The binder covered a patch on a protein-tyrosine-phosphatase from Dialister where two helical segments meet a loop containing a pair of glycines. The patch offered aromatic side chains, a valine, charges of both signs and backbone groups available for hydrogen bonding.

Target sequence: MIKLLFLSHTGSGEPPMAEFIMKHLVKEAGLSEKIYVSSACLEKEGSPLCQEGKDVLAAHGIPATNKKALPLEWSTYDQFNYIFLMDNPQDPRLFNTMGGDVDNKISLLSAAAGYDGGIANPYKGASFEEAFQASDIACQKLLEKYKDWIE

Starting minibinder, 88 residues: PSLPEQLAQRVAAWKAEAEKQPAEVAEELLGFIDRFAIHLLDKIERLRASGKSTPEEIAANFEQNVAQMEEQLRLLREEALAEWRARQ

Backbone model:
């Protein structure tokens, strides 16, 4: 089982759209028993994805629930194989919470698509559609990679 | 000295420097140092127990993680001090 954690966009307690995109891609590939997908946030309490994010996902045929991102805890680091950031790869509070990154689990989601600039943040002026497009490309690349590992 | 003994010496030095900061900042830095030490000791034991890494590879992994931690500690200190000063 490959366990993937998607961290909320900076400034949000909502699951990133990338969580729902990746869950959908994994399910469509028939890999739901091989790849586990969840989300976390740096906020004290998570919240559901807002209606605008749900609407963008629905326009692309992707269901979203009222699932909340889980507040990030020290124990979270050991529960996941990979942890994907939407933006801000050098937030010292992230590494403080998890006790560093001794296993090199933490990276930008956009790096899967060859881009080190992060996913445009819809809570800080970018559009949800723009964030969707970038997230979808990166998630498709991740799925291609994990399919190769499972084979 | 063994890698756990080397880590203990580094931890003591990091804690001594952290304790020079305002109390709220020091508390945060000390917490990070403790969490990192737990994770690095566990990593070293996993590598040793697996038998898949040479002692030289394990030592290199240790030093790489220590260097990374020292940079993360610096960034955390800078952020924590900025926040503390803003609250004064």
């Amino acid at each position: 089982m490959i366990k993937l954690l998607f961290l909320s966009h900076t400034g949000s307690g909502e699951p990133p759209m990338a969580e729902f995109i990746m869950k959908h891609l994994v399910k469509e590939a028939g890999l739901s028993e091989k790849i586990y997908v969840s989300s976390a946030c740096l906020e004290k309490e998570g919240s559901p994805l807002c209606q605008e994010g749900k609407d963008v996902l629905a326009a692309h045929g992707i269901p979203a629930t009222n699932k909340k991102a889980l507040p990030l805890e020290w124990s979270t680091y050991d529960q996941f194989n990979y942890i994907f950031l939407m933006d801000n790869p050098q937030d010292p509070r992230l590494f403080n919470t998890m006790g560093g990154d001794v296993d090199n689990k933490i990276s930008l989601l956009s790096a899967a698509a060859g881009y080190d600039g992060g996913i445009a943040n819809p809570y800080k002026g970018a559009s949800f559609e723009e964030a969707f497009q970038a997230s979808d490309i990166a998630c498709q690349k991740l799925l291609e990679k994990y399919k190769d590992w499972i084979e | 000295p063994s890698l756990p003994e080397q880590l203990a010496q580094r931890v003591a030095a990091w804690k001594a420097e952290a304790e020079k900061q305002p109390a709220e900042v020091a508390e945060e830095l000390l917490g990070f140092i403790d969490r990192f030490a737990i994770h690095l000791l566990d990593k070293i034991e996993r590598l040793r127990a697996s038998g898949k890494s040479t002692p030289e590879e394990i030592a290199a992994n240790f030093e790489q993680n220590v260097a990374q931690m020292e940079e993360q500690l610096r960034l955390l200190r800078e952020e924590a001090l900025a926040e503390w000063r803003a609250r004064q």

All structures and mutation effects here were predicted by computer, and none was measured. The binder's second helix lay across target Trp74, Asn96 and the loop around Val102, while its third helix met target Pro92, Arg93 and Phe95. Each round mutated the best binder so far, called the template, and was judged against it.

Round 1 changed glutamate 83 to arginine and gave a poorer predicted binder. On the third helix, Glu83 had formed a salt bridge with target Arg93. The new arginine found no lasting partner, plausibly because like charges repel, and binder His39 also lost its hydrogen bond to target Trp74.

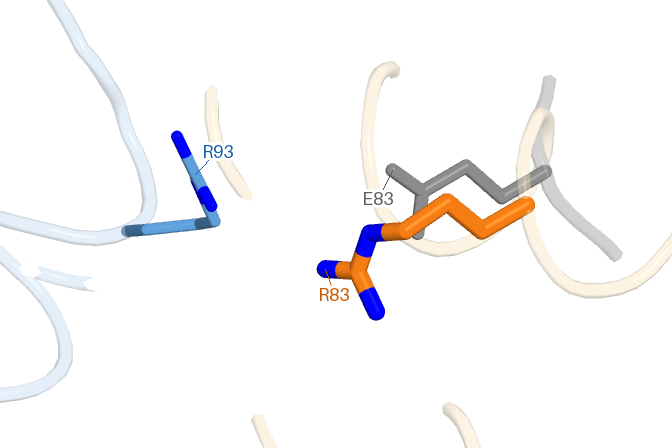
Glutamate 83 to arginine, with the old side chain in gray, the new one in orange and target Arg93 in blue. These views use one predicted model apiece and draw its polar contacts as dashes; the description keeps to bonds found in a majority of the models.

Round 2 combined arginine 35 to tyrosine, leucine 75 to phenylalanine and glutamate 83 to glutamine, and was predicted to weaken binding greatly. Binder Arg35 had rested against target Trp74 and hydrogen bonded to Asn96, backbone included. Binder Leu75 had only grazed target Gln90 and Pro92, while Glu83 had supplied its salt bridge. The variant could not be placed reliably, so lost polar contacts are a reasonable guess, but no single mutation can be blamed.

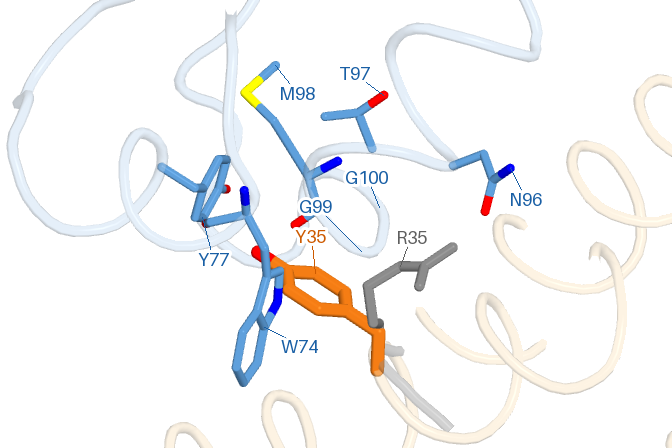
Arginine 35 to tyrosine, overlaid on the template's pose near target Trp74, Tyr77 and Asn96.

Round 3, glutamate 28 to phenylalanine, produced a much poorer predicted binder with no dependable binding position. From the second helix, Glu28 had paired with target Arg93 and hydrogen bonded to Asn96. A phenyl ring can replace neither bond, which suggests that this spot favored a polar, acidic group.

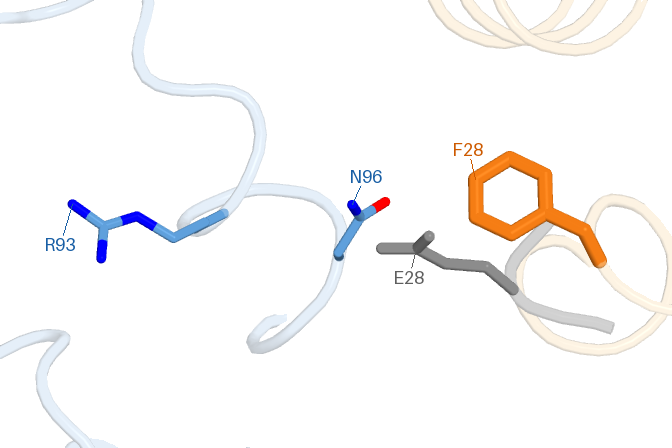
Glutamate 28 to phenylalanine, beside target Arg93 and Asn96.

In round 4, leucine 40 to glutamine was predicted to weaken binding. Leu40, on the second helix, had only brushed target Val102, yet the binder's placement became uncertain. So light a contact does not explain the result.

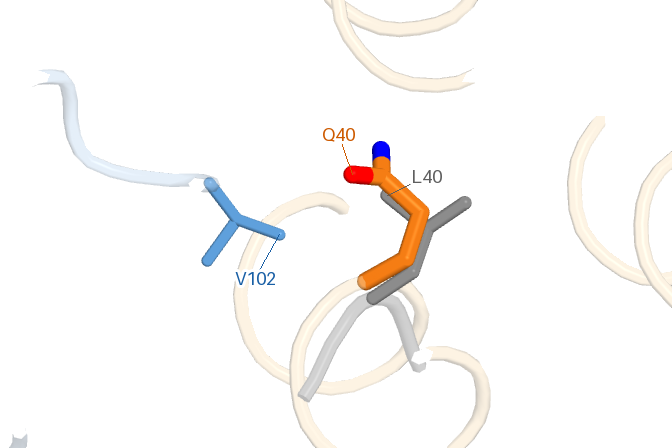
Leucine 40 to glutamine, next to target Val102.

Round 5 brought glutamate 28 to tyrosine, leucine 40 to methionine and glutamate 83 to aspartate, making a far poorer predicted binder. No trustworthy complex emerged. Both glutamates had paired with target Arg93. Tyrosine lacks the charge and aspartate has less reach, so both pairings may have suffered, though methionine's share is unknown.

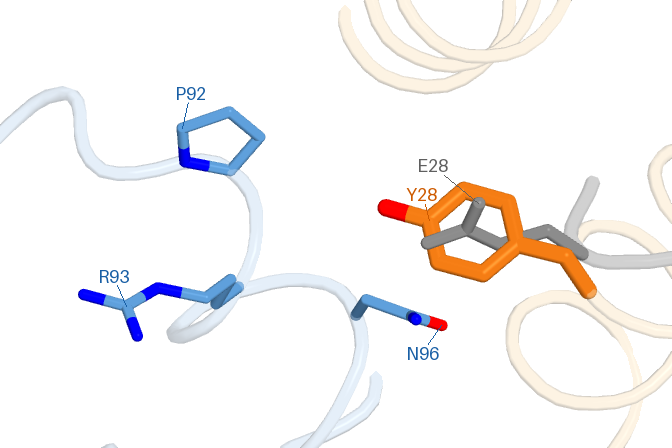
Glutamate 28 to tyrosine, with target Pro92, Arg93 and Asn96.

Round 6 paired glutamate 28 to leucine with leucine 40 to asparagine and was predicted to weaken binding sharply. The docking was again unresolved. Leucine cannot reproduce the glutamate's bonds to target Arg93 and Asn96, and asparagine put a polar group where leucine had skimmed target Val102. Rounds 3 and 4 suggest that either could have hurt.

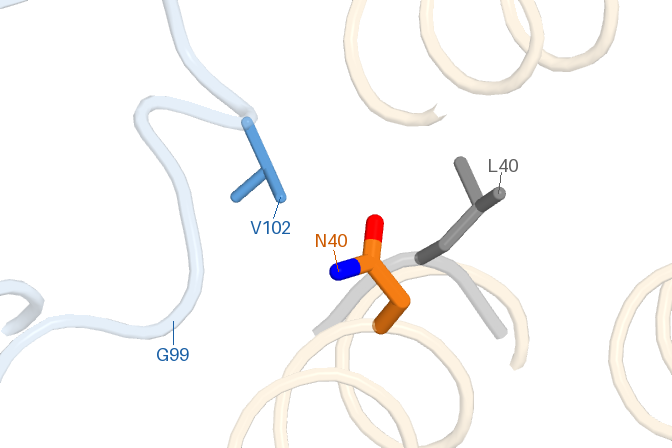
Leucine 40 to asparagine, near target Gly99 and Val102.

Round 7 introduced histidine 39 to arginine, glutamine 64 to arginine and leucine 75 to isoleucine, and yielded a far better predicted binder. On the second helix, His39 had sat against target Trp74, Tyr77 and Val102, hydrogen bonding to Trp74 and the backbone of Met98 and Gly99. Arg39 kept that packing, bonded to the backbone of target Trp74 and Met98, and added a salt bridge to target Asp78. Arginine seems well suited here, since its long stem can lie along aromatic rings while its charged tip reaches an acid.

On the third helix, Ile75 settled against target Phe95, and position 64 had no consistent contact before or after. Binder Phe32 and Phe36 lost some packing. Arg39 is a tempting explanation, but this round did not separate the mutations. All three entered the new template.

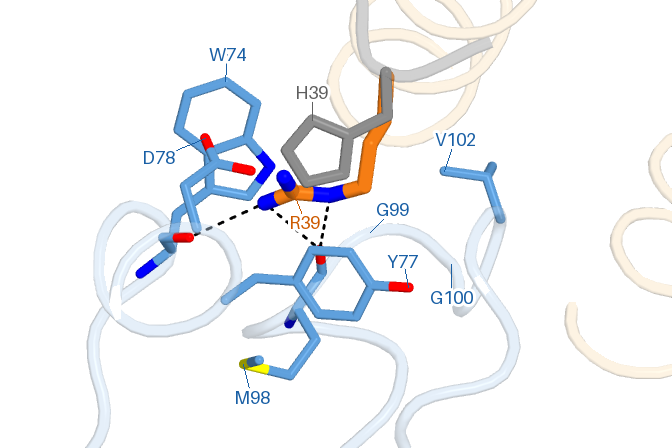
Histidine 39 to arginine, among target Trp74, Tyr77, Asp78, Met98 and Val102.

Round 8 took arginine 39 to serine and was predicted to weaken binding severely, leaving no reliable binding position. Serine is uncharged and probably too short to span target Trp74, Tyr77, Asp78 and Val102. As a lone mutation, it showed how heavily the template's prediction depended on Arg39.

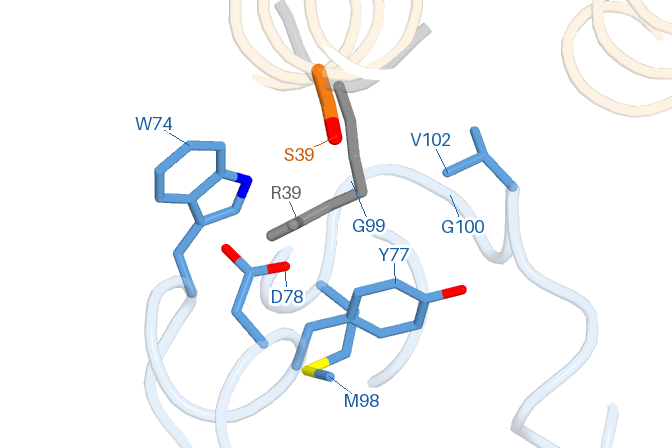
Arginine 39 to serine, superimposed on the template's pose with target Trp74, Tyr77, Asp78 and Val102.

Round 9 tried phenylalanine 36 to tryptophan, isoleucine 38 to aspartate and arginine 39 to tryptophan, giving a much poorer predicted binder that could not be docked with confidence. Binder Phe36 had lain over target Gly99 and Gly100, and binder Ile38 against target Trp74. Crowding at the loop, a charge beside the indole ring and removal of the partner for target Asp78 are all possible causes.

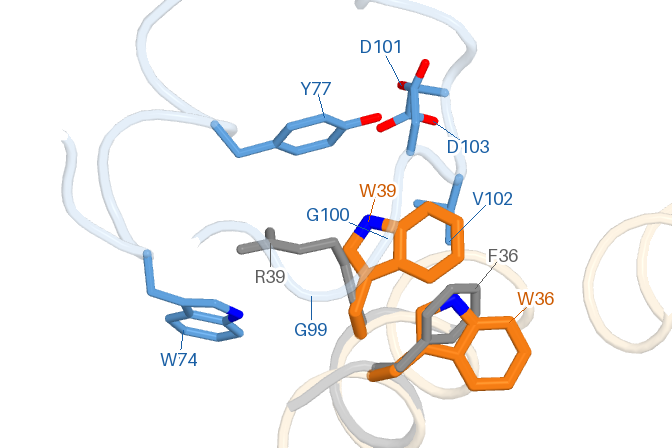
Arginine 39 to tryptophan and phenylalanine 36 to tryptophan, overlaid on the template's pose near target Trp74, Tyr77 and Gly99 through Asp103.

In round 10, lysine 43 to isoleucine was predicted to weaken binding greatly, and the placement became doubtful. Lys43, on the second helix, had leaned on target Val102 and formed a salt bridge with Asp103. Isoleucine offers hydrocarbon without the reach or charge, which apparently was not enough.

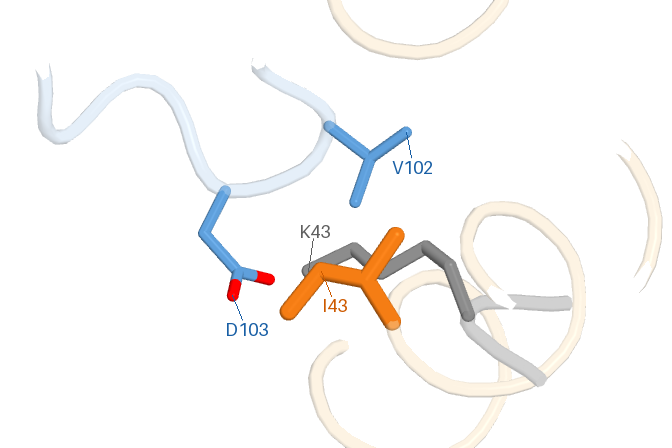
Lysine 43 to isoleucine, beside target Val102 and Asp103.

Round 11 combined arginine 35 to valine, leucine 40 to isoleucine and lysine 43 to arginine, and the result was a far poorer predicted binder with no settled orientation. Valine cannot make the hydrogen bonds that Arg35 had given target Asn96. The other mutations, both at residues touching target Val102, were more conservative, but their altered shapes could also have mattered.

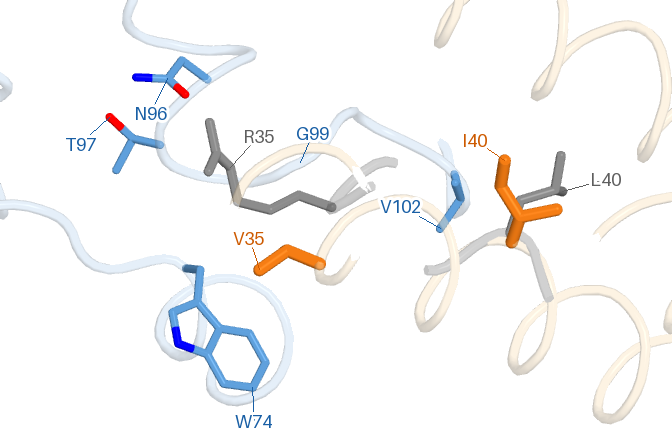
Arginine 35 to valine and leucine 40 to isoleucine, with target Trp74, Asn96 and Val102.

Round 12, phenylalanine 36 to asparagine with glutamate 79 to glutamine, was predicted to weaken binding substantially. Binder Asn36 traded ring packing on the target's glycines for a hydrogen bond to the Gly100 backbone. Binder Glu79 had rested on target Pro92, whereas glutamine only grazed Pro92 and Arg93. The binder shifted, bringing its Ile75 onto target Pro92 but costing its Glu28 the bond to target Asn96 and its Ile38 the contact with target Trp74. The new contacts evidently did not compensate.

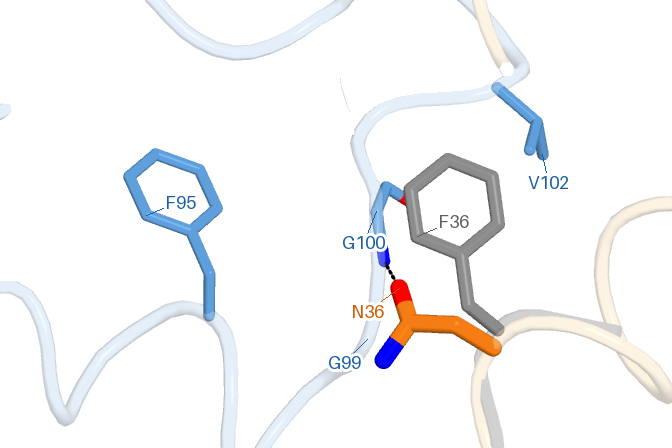
Phenylalanine 36 to asparagine, near target Phe95, Gly99, Gly100 and Val102.

Round 13 changed glutamine 72 to arginine and made a much poorer predicted binder. This third-helix position stayed against target Phe95 and gained a hydrogen bond to target Gln90, while binder Phe32 picked up target Gly99. The contacts do not account for the drop, a reminder that a longer contact list need not mean a better design.

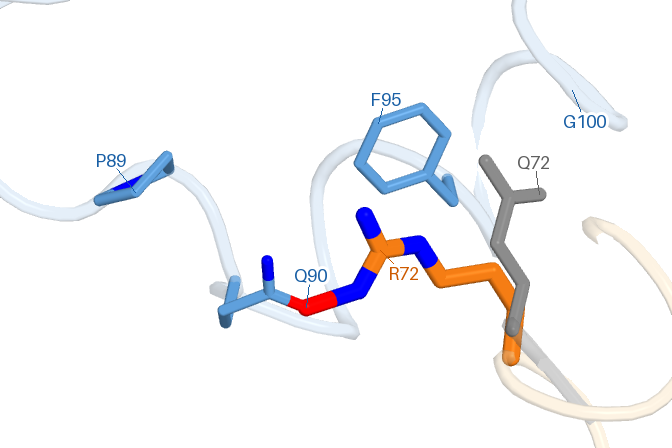
Glutamine 72 to arginine, with target Pro89, Gln90, Phe95 and Gly100.

In round 14, leucine 40 to glutamine was predicted to strengthen binding, and it joined the template. Gln40 touched target Val102 more lightly than leucine had. Elsewhere, binder Phe32 regained target Asn96 and Gly99 and binder Arg39 reached Gly99, although binder Glu28 lost its hydrogen bond to Asn96. The second helix may have seated differently against the loop. The same mutation had hurt in round 4, so its effect depended on the background introduced in round 7.

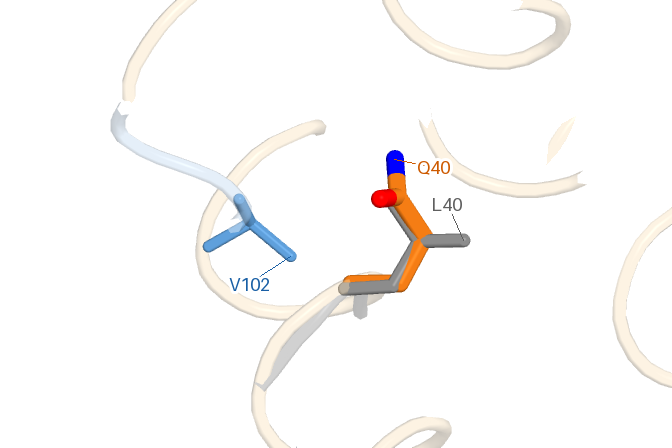
Leucine 40 to glutamine, alongside target Val102.

Round 15 brought glutamate 28 to leucine, lysine 43 to isoleucine and leucine 76 to alanine, giving a far poorer predicted binder whose position was unresolved. Binder Glu28 had only faint contact with target Asn96 by then, but binder Leu76 had covered target Pro92 and Asn96, a surface alanine is probably too small to fill. The mutation at position 43 had already been damaging alone and may have been sufficient here.

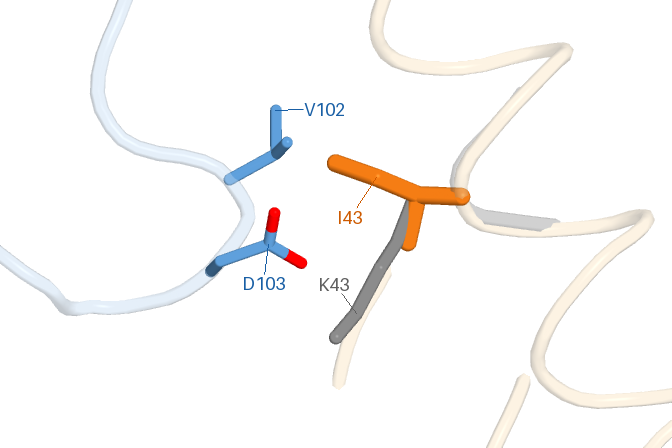
Lysine 43 to isoleucine, laid over the template's pose beside target Val102 and Asp103.

Round 16 paired glutamine 72 to methionine with isoleucine 75 to leucine and gave a better predicted binder, which became the template. Binder Gln72 had by now been hydrogen bonding to target Gln90 as well as touching Phe95, and methionine packed against both. Leu75, the binder's original residue, kept isoleucine's contacts with target Gln90 and Pro92. Binder Glu28 and Leu76 re-engaged target Arg93, and binder Gln68 met Phe95. A flexible nonpolar chain may suit that ring better than glutamine or arginine, though the gain cannot be assigned to either mutation alone.

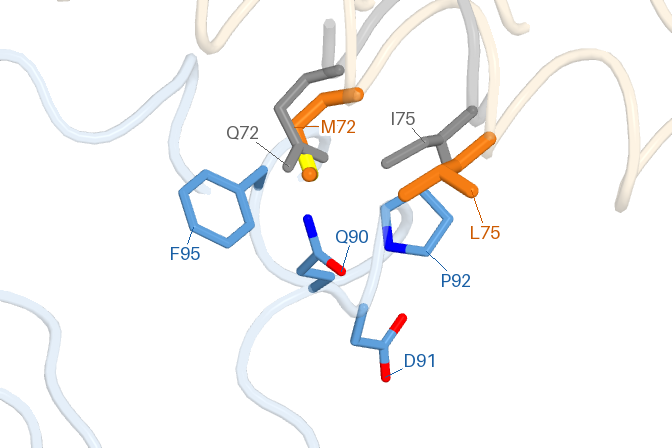
Glutamine 72 to methionine and isoleucine 75 to leucine, with target Gln90, Asp91, Pro92 and Phe95.

Round 17, isoleucine 38 to arginine with alanine 80 to lysine, was predicted to weaken binding sharply. Arg38 still lay against target Trp74, while Lys80 found no stable contact where alanine had brushed target Arg93. Binder Arg39 exchanged target Gly99 for Met98, binder Gln40 left Val102, and binder Glu28 lost its salt bridge. Extra positive charge near target Arg93 may have contributed.

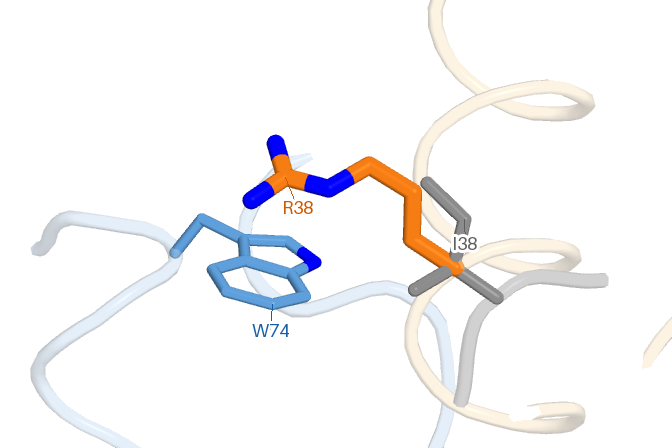
Isoleucine 38 to arginine, beside target Trp74.

Round 18 changed arginine 64 to aspartate and glutamate 79 to lysine, producing a much poorer predicted binder. In this template, Arg64 had hydrogen bonded to the backbone of target Asp101 and touched Asn104, and aspartate held neither contact. Binder Glu79 had rested on target Pro92 and paired with Arg93, despite lying near the acidic Asp91. Lysine instead set a positive charge against Arg93, and binder Gln40 also slipped off target Val102. Either charge reversal could have been costly.

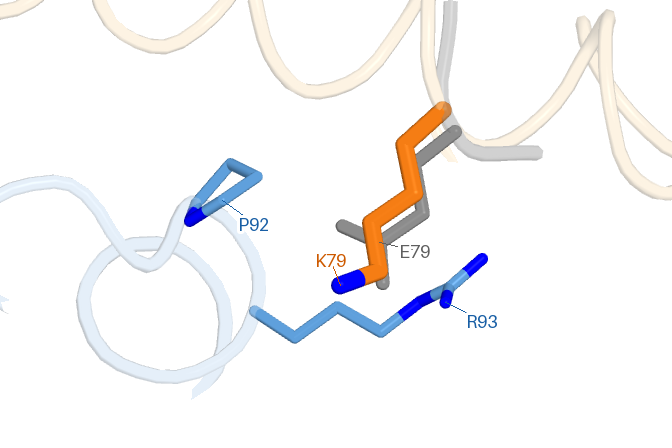
Glutamate 79 to lysine, near target Pro92 and Arg93.

The best design was the template from round 16, a far better predicted binder than the start, with a confidently modelled interface. It carried histidine 39 to arginine, leucine 40 to glutamine, glutamine 64 to arginine and glutamine 72 to methionine.

Final sequence: PSLPEQLAQRVAAWKAEAEKQPAEVAEELLGFIDRFAIRQLDKIERLRASGKSTPEEIAANFERNVAQMEEMLRLLREEALAEWRARQ

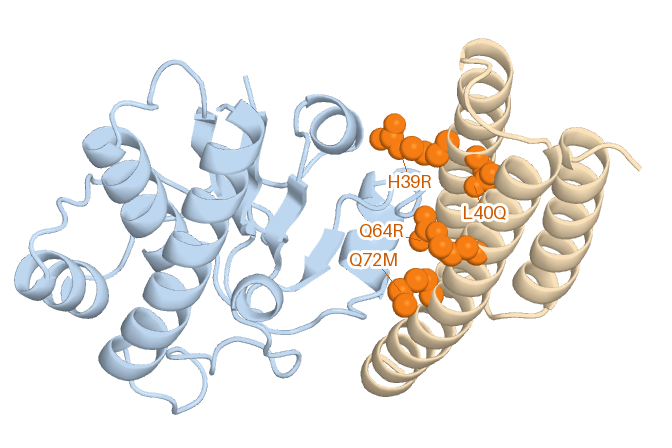
The whole final complex, with the target in pale blue, the binder in pale orange and side chains that differ from the start as orange spheres.

Overall, the predictions favored long, positively charged side chains on the binder's second helix: Arg39 reaching across target Trp74 and Tyr77 to Asp78, and Lys43 across target Val102 to Asp103, which the untested binder Arg46 also engaged. Around target Arg93 they favored acids, namely binder Glu28, Glu83 and, less certainly, Glu79. Binder Arg35 and Arg64 bonded to the target's backbone, although neither was tested alone.

Between these charges, the favored design had aromatic Phe32 and Phe36 over the target stretch from Phe95 to Val102, Ile38 on target Trp74, and nonpolar Met72, Leu75 and Leu76 along target Gln90 to Phe95. Glutamine at binder position 40 helped only after the round 7 mutations. The predictions argued against positive charge near target Arg93, hydrophobic replacements for binder Glu28 or Lys43, serine at binder position 39 and arginine at 72.